Student: A histidine on one of the target's helices sits in the middle of this site. What protein does it belong to, and what is facing it?

Tutor: The target is a winged helix-turn-helix domain-containing protein from Candidatus Bathyarchaeota, possibly just one domain of it, and the binder is a nanobody. All the structures and binding outcomes here are computed, not measured.

Student: Then here are the sequences, numbered sequentially along each chain, with no antibody scheme.

Target: MSLEEYVSNPLWPLLVETVHTMIMYPHHKAYARDVVLHEQPNATAQELAIKLGIPLGEALVILCELRKTKPEGKNASQT

Starting nanobody: QVQLQESGGGLVQPGGSLRLSCAASGDVSSIISMGWYRQSPGKQRELVATINKNGIKAHVYSVKGRFTISRENAKNAWYLQMNSLKPEDTGVYYCHAVLKGDSDSWGQGTQVTVSS

Backbone model:
């Protein structure tokens, strides 16, 4: 299931709100941005969840947020 | 920008205690959450404890009941009290600040060695 399919789910905003209450979430997001996606720009939510030891739902929210600031989320030559 | 300095690491016997300190300078008011990571030899850096701007703490299961993160507002300092230390707690401990505006800062790390 693509990130776009998750984001269109009516329950997506509830998941985002729940993830944002997780105390460790800000640190997981920063580490994902600076370390995990730097080394593996195309990491899946499942791969991120395994690397950080976090629930898949948290990883989905983190990836969605980090990829929103890029032109796309799939360009291999991208910054 | 925020600069972080850890201190308080050292060599300790199993069952012993250490208190790590993280001193922050610069734009300290921009810090929204502080965390402690550790990195054991040959392993990935792992988050062990966090405290947010409202004082709400979280600890990973492996250190719960033994480690306590805290903050001293007057000194721009954060602490990790480590009790009942085990050899598996050996590693380099880093403080990590999450800042407003989607940025972060790392300390240089302090070595903790627990040996029998």

Tutor: That histidine is His27. The binder's Ser33 and His96 hydrogen-bond to it, Tyr37 bonds to its backbone, and Leu47, Thr50 and Val98 lie against it. The target's Ile23 and Met24 meet CDR2, its Tyr31 meets the framework, and its Arg33 meets CDR3. Each mutant is compared with the parent sequence, the best design so far.

Student: Take Asp104→Lys in CDR3. The aspartate rests on the target's Ala30 and forms a salt bridge with Arg33, but lies near the like-charged Asp34.

Tutor: The mutant ranks far lower and has no reliable pose. A long, positive side chain probably fits poorly beside Arg33, even with Asp34 nearby.

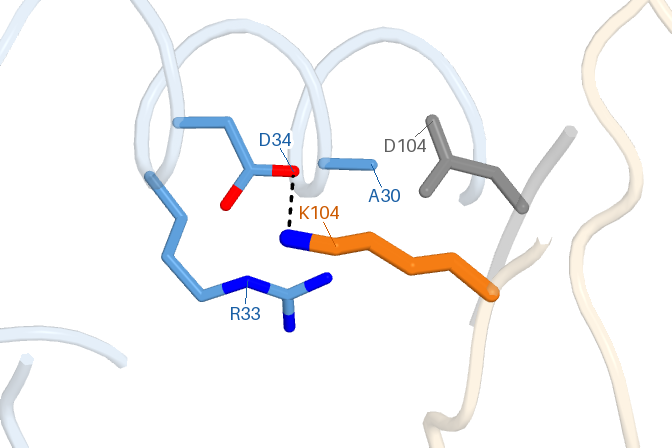
Asp104→Lys near Ala30, Arg33 and Asp34, with the old side chain gray, the new one orange and target residues blue. In every panel, a dashed line is a polar contact in that particular model; some don't hold up in repeat predictions, and the text doesn't count them.

Student: What about Asn54→Lys/Asp102→Glu? Asn54 in CDR2 has no steady target contact, while Asp102 in CDR3 makes a backbone hydrogen bond to the target's Arg33.

Tutor: The modelled interface improves, and both swaps enter the parent sequence. Glu102 keeps that bond and adds a salt bridge to the target's Lys29, while Lys54 finds no lasting partner. Glutamate's longer reach is a plausible reason, though neither swap is tested alone.

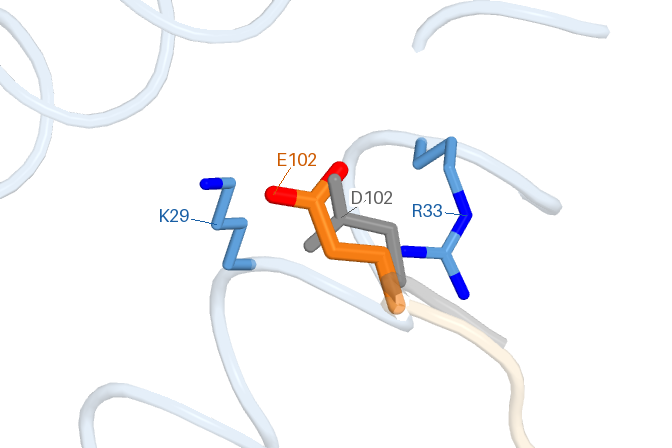
Asp102→Glu with the target's Lys29 and Arg33.

Student: And His59→Lys, at a CDR2 position that only grazes the target's Met24?

Tutor: Predicted binding is much weaker, with no dependable placement on the target. So light a contact doesn't explain that.

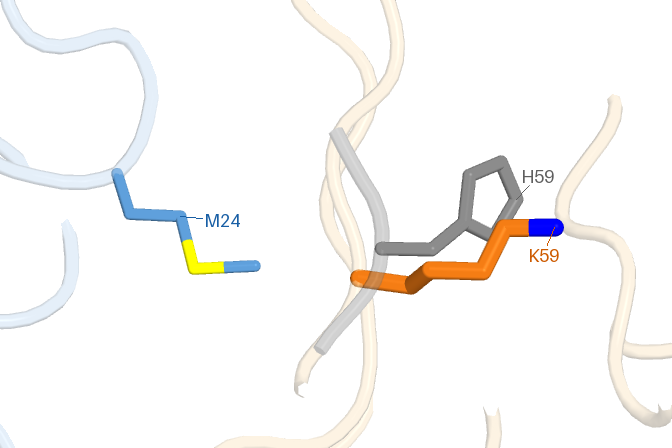
His59→Lys beside the target's Met24.

Student: Ser33→Gly/Asp104→Asn changes the CDR1 serine bonded to the target's His27 and the aspartate paired with Arg33. How does it fare?

Tutor: It is a large predicted loss, and the docking becomes uncertain. Glycine has no hydroxyl to offer His27 and asparagine has no charge, but their effects can't be separated here.

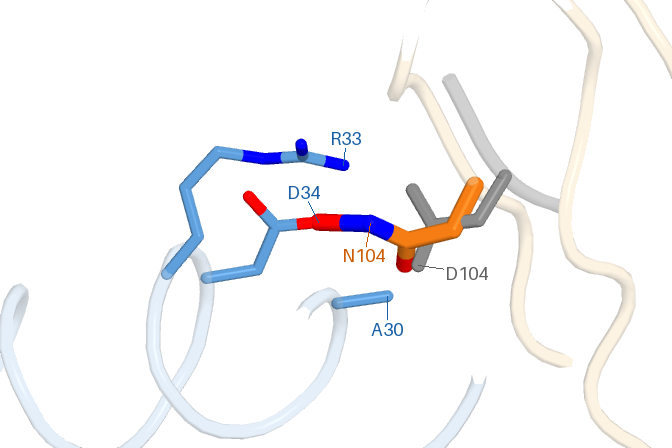
Asp104→Asn with the target's Ala30, Arg33 and Asp34.

Student: Suppose we make Glu102→Arg, where the glutamate pairs with the target's Lys29 and bonds through the backbone to Arg33.

Tutor: That mutant is predicted to bind far worse and lacks a convincing pose. Arginine would bring positive charge toward two positive target residues, probably replacing attraction with repulsion.

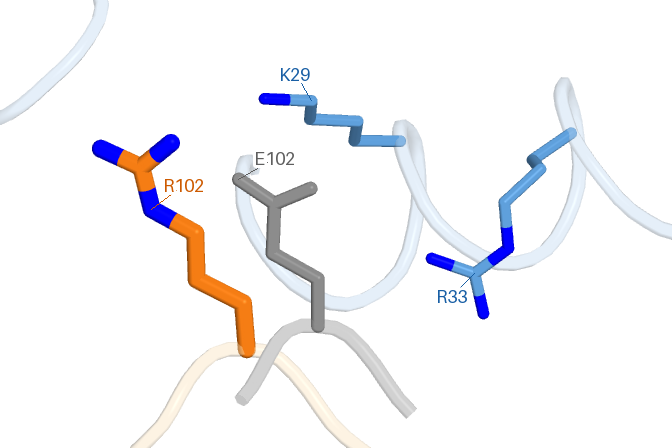
Glu102→Arg with the target's Lys29 and Arg33.

Student: Met34 in the binder's CDR1 just brushes the target's His27. What does Met34→Val do?

Tutor: The rank is about the same, so the parent sequence keeps methionine. Valine brushes His27 too. This position usually points into a nanobody's core, where a smaller hydrophobic residue may serve equally well.

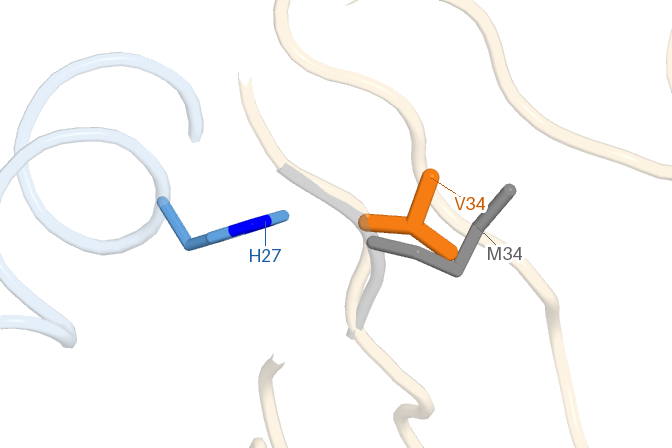
Met34→Val near the target's His27.

Student: Then consider Met34→Ile/Asp104→Glu, changing that same methionine and the aspartate that lies by the target's Ala30, Arg33 and Asp34.

Tutor: The modelled interface deteriorates sharply, leaving no trustworthy pose. Glutamate might crowd the helix or carry its charge closer to Asp34, but isoleucine could also be responsible.

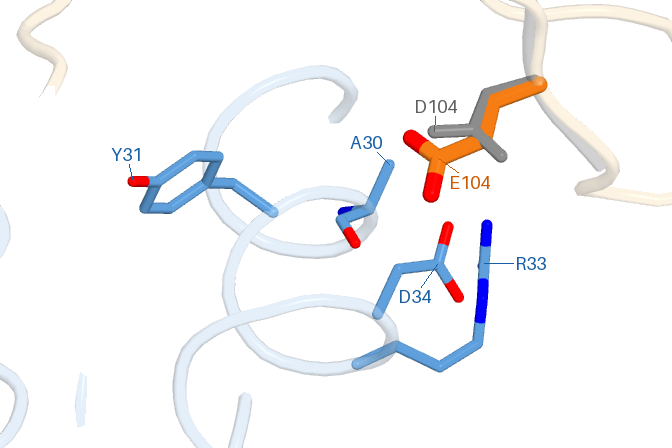
Asp104→Glu laid onto the earlier design's pose, with the target's Ala30, Tyr31, Arg33 and Asp34.

Student: How about Ser33→Asp alone? The serine both touches the target's His27 and hydrogen-bonds to it.

Tutor: It ranks far lower, with no settled binding position. Aspartate can pair with histidine, but in this enclosed spot its extra bulk and the cost of burying a charge probably count for more.

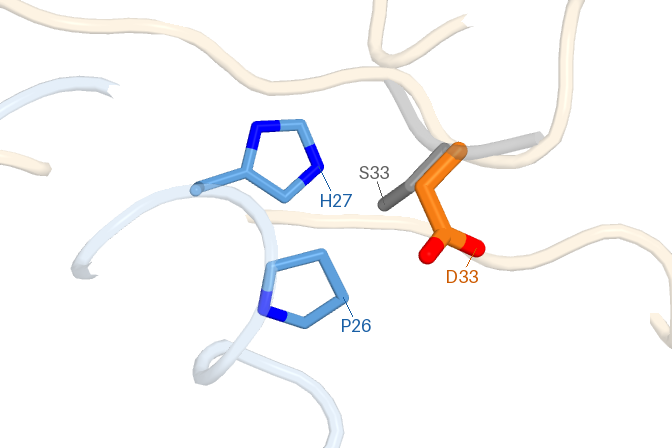
Ser33→Asp with the target's Pro26 and His27.

Student: The binder's His96, in CDR3, also lies against the target's His27 and bonds to it. What happens with His96→Thr?

Tutor: Predicted binding weakens greatly, and no clear pose emerges. Threonine is polar, but likely too short to supply the same hydrogen bond or the ring's contact surface.

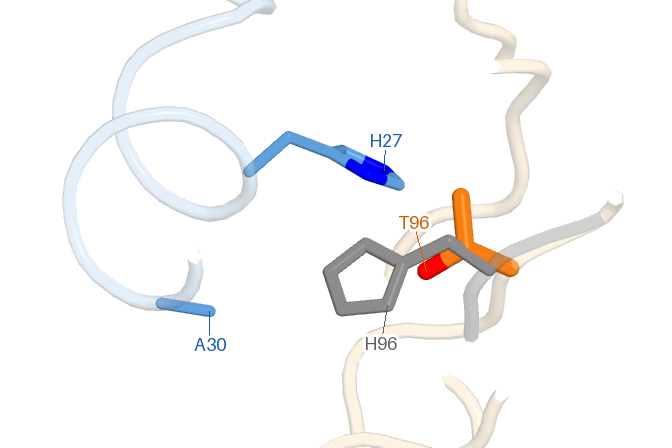
His96→Thr with the target's His27 and Ala30.

Student: And Ala58→Trp in CDR2, where alanine sits against the target's Ile23 and Met24?

Tutor: The result is a large predicted loss, with the binder's placement in doubt. The patch is hydrophobic, but if a methyl group already reaches it, there is probably no room for an indole ring.

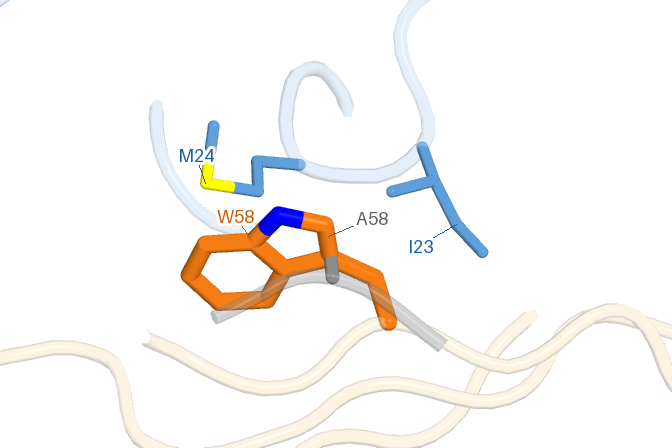
Ala58→Trp with the target's Ile23 and Met24.

Student: Gly101 in CDR3 makes no steady contact with the target. What comes of Gly101→Asp?

Tutor: The mutant is predicted to bind better and becomes the parent sequence. Asp101 has no stable target contact either, so the contacts don't explain it. It might stiffen the loop or favor the nearby positive patch from a distance.

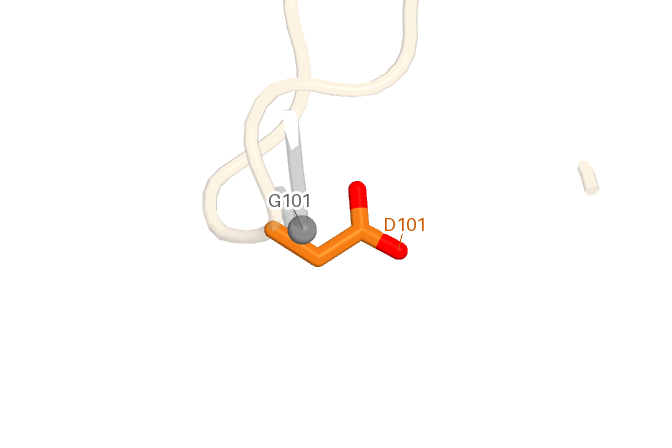
Gly101→Asp, with no target residue close enough to be drawn.

Student: Now Thr50→Arg/Ala58→Leu, both in CDR2. Thr50 touches the target's Met24 and His27, and Ala58 touches Ile23 and Met24.

Tutor: This one ranks far lower and cannot be placed reliably. Both swaps add bulk around Met24, and arginine adds charge as well. Crowding seems likely, though either swap could be the cause.

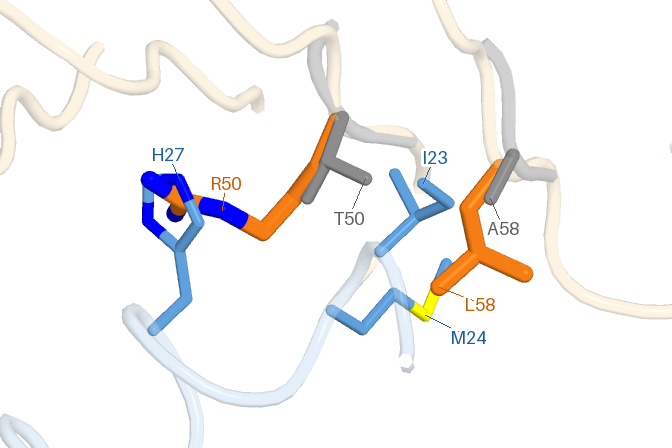
Thr50→Arg/Ala58→Leu laid onto the earlier design's pose, with the target's Ile23, Met24 and His27.

Student: What if the serine bonded to the target's His27 becomes aromatic, with Ser33→Tyr?

Tutor: The modelled interface deteriorates badly, and the pose is uncertain. Tyrosine keeps a hydroxyl but holds it much farther out, on a large ring. Together with the other swaps here, this suggests the position needs something both small and able to hydrogen-bond.

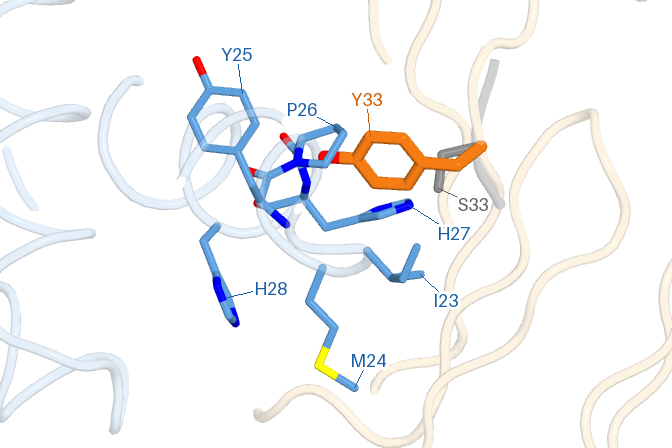
Ser33→Tyr laid onto the earlier design's pose, with the target's Ile23 through His28.

Student: And Ser33→Tyr/His96→Tyr, replacing both side chains that hydrogen-bond to the ring of the target's His27?

Tutor: It is predicted to bind far worse, again without a credible pose. Two tyrosines probably overfill the space around His27. Since Ser33→Tyr alone does so poorly, we learn little about Tyr96 itself.

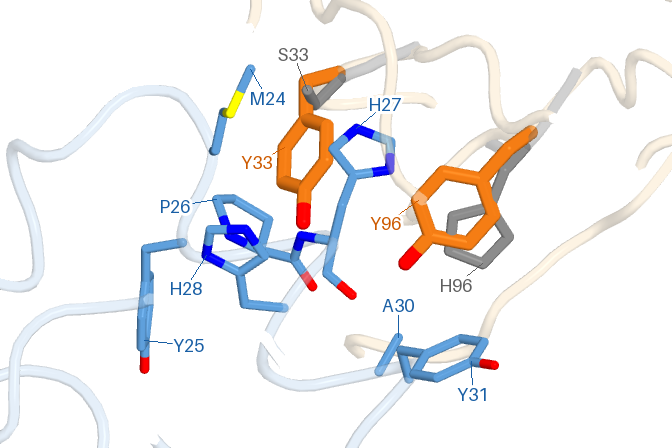
Ser33→Tyr/His96→Tyr laid onto the earlier design's pose, with target residues including Met24, His27 and Tyr31.

Student: How does Met34→Phe fare, given the methionine's faint contact with the target's His27?

Tutor: Predicted binding is far weaker, and no firm pose is found. That faint contact hardly accounts for it. As valine is tolerated, I suspect the rigid ring disturbs the binder's core and shifts its neighbor Ser33.

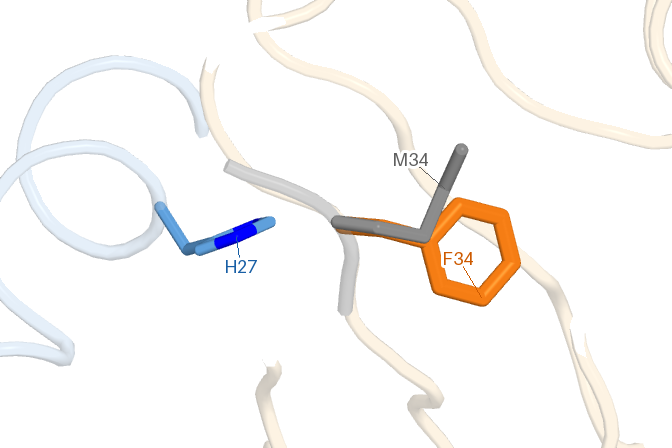
Met34→Phe near the target's His27.

Student: Ser103 in CDR3 has no persistent contact with the target. What about Ser103→Ala?

Tutor: It brings a large predicted loss and leaves the docking unresolved. No target contact explains this, though the hydroxyl may help shape the loop that presents Glu102.

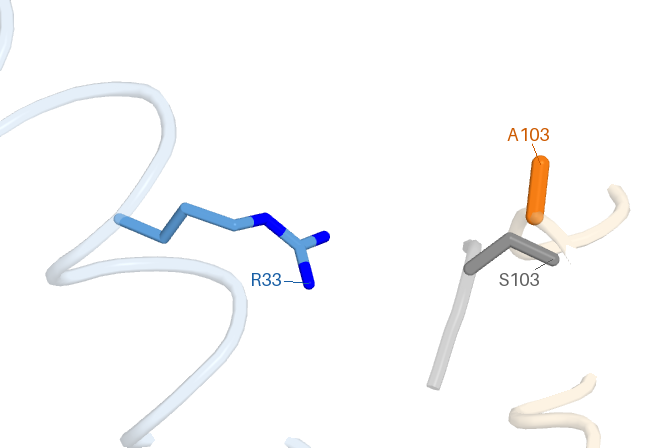
Ser103→Ala near the target's Arg33.

Student: In CDR2, Ile56 lies against the target's Ile23. What does Ile56→Gln do?

Tutor: The modelled interface improves, so Gln56 joins the parent sequence. It still rests on Ile23, and no new bond explains the gain. Perhaps its methylene groups keep the contact while its amide suits a partly exposed edge.

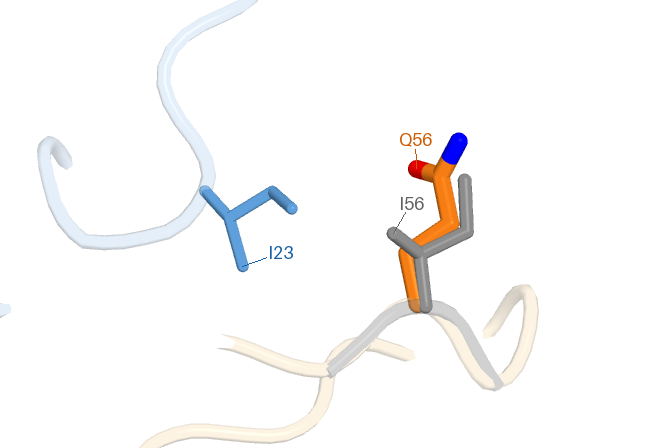
Ile56→Gln with the target's Ile23.

Student: Consider Asp104→Ala. The aspartate still touches the target's Ala30, pairs with Arg33 and sits close to Asp34.

Tutor: Predicted binding is stronger, and this swap is carried forward. Ala104 only skims those three residues. The salt bridge is gone, but so is the like charge beside Asp34, apparently a worthwhile trade in this parent sequence. Lysine, asparagine and glutamate are all larger, so small size may matter too, although the latter two come with other swaps.

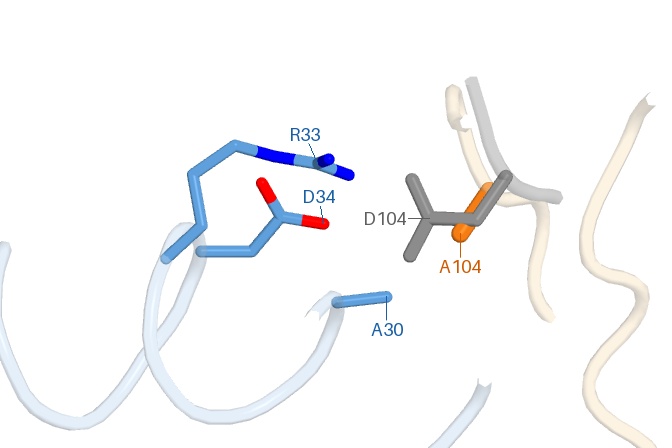
Asp104→Ala with the target's Ala30, Arg33 and Asp34.

Student: What does Met34→Val do in this parent sequence, where the methionine still only brushes the target's His27?

Tutor: The rank is essentially unchanged, and methionine stays. Valine makes the same marginal contact, again suggesting that either residue fits.

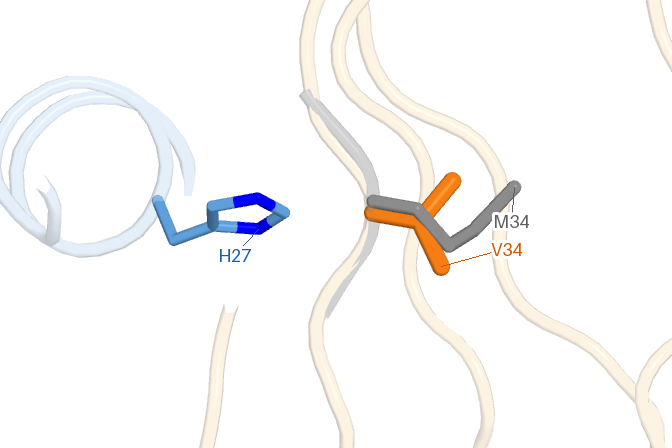
Met34→Val beside the target's His27.

Student: Which design comes out best overall?

Tutor: The one carrying Asn54→Lys/Ile56→Gln/Gly101→Asp/Asp102→Glu/Asp104→Ala. It ranks far higher than the start, and its interface is predicted with confidence. Its framework Gln44 also hydrogen-bonds to the backbone of the target's Lys51.

Final nanobody: QVQLQESGGGLVQPGGSLRLSCAASGDVSSIISMGWYRQSPGKQRELVATINKKGQKAHVYSVKGRFTISRENAKNAWYLQMNSLKPEDTGVYYCHAVLKDESASWGQGTQVTVSS

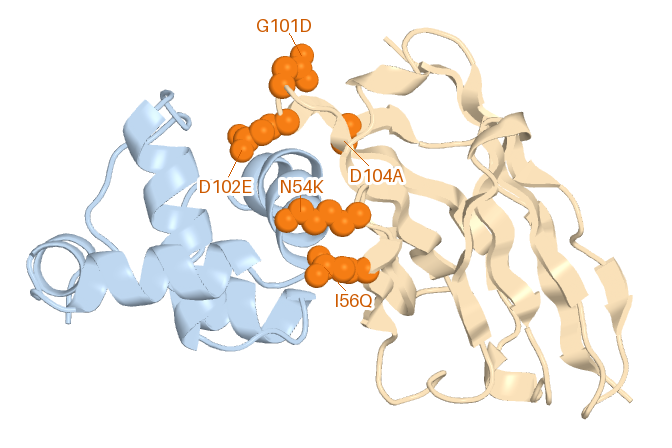
The whole final complex, with the target pale blue, the binder pale orange and side chains that differ from the start as orange spheres.

Student: So what does this target want from a binder?

Tutor: The predictions favor a snug, polar setting for the target's His27, with serine at binder position 33 and histidine at 96, supported by Tyr37, Leu47, Thr50 and Val98. The binder's Tyr37, Arg45 and Trp106 cover the target's Tyr31, though no swap tests them.

Against the target's Ile23 and Met24, they favor a small residue at binder position 58 and glutamine over isoleucine at 56. In CDR3, they favor glutamate at 102 to reach the target's Lys29, aspartate at 101, and a small, neutral alanine at 104 beside the target's Asp34.

They argue against positive charge at binder positions 102 and 104, charge at 33, and large rings at 33, 34 or 58. They also favor keeping the binder's His59 and Ser103, which hardly meet the target yet bring large predicted losses when swapped.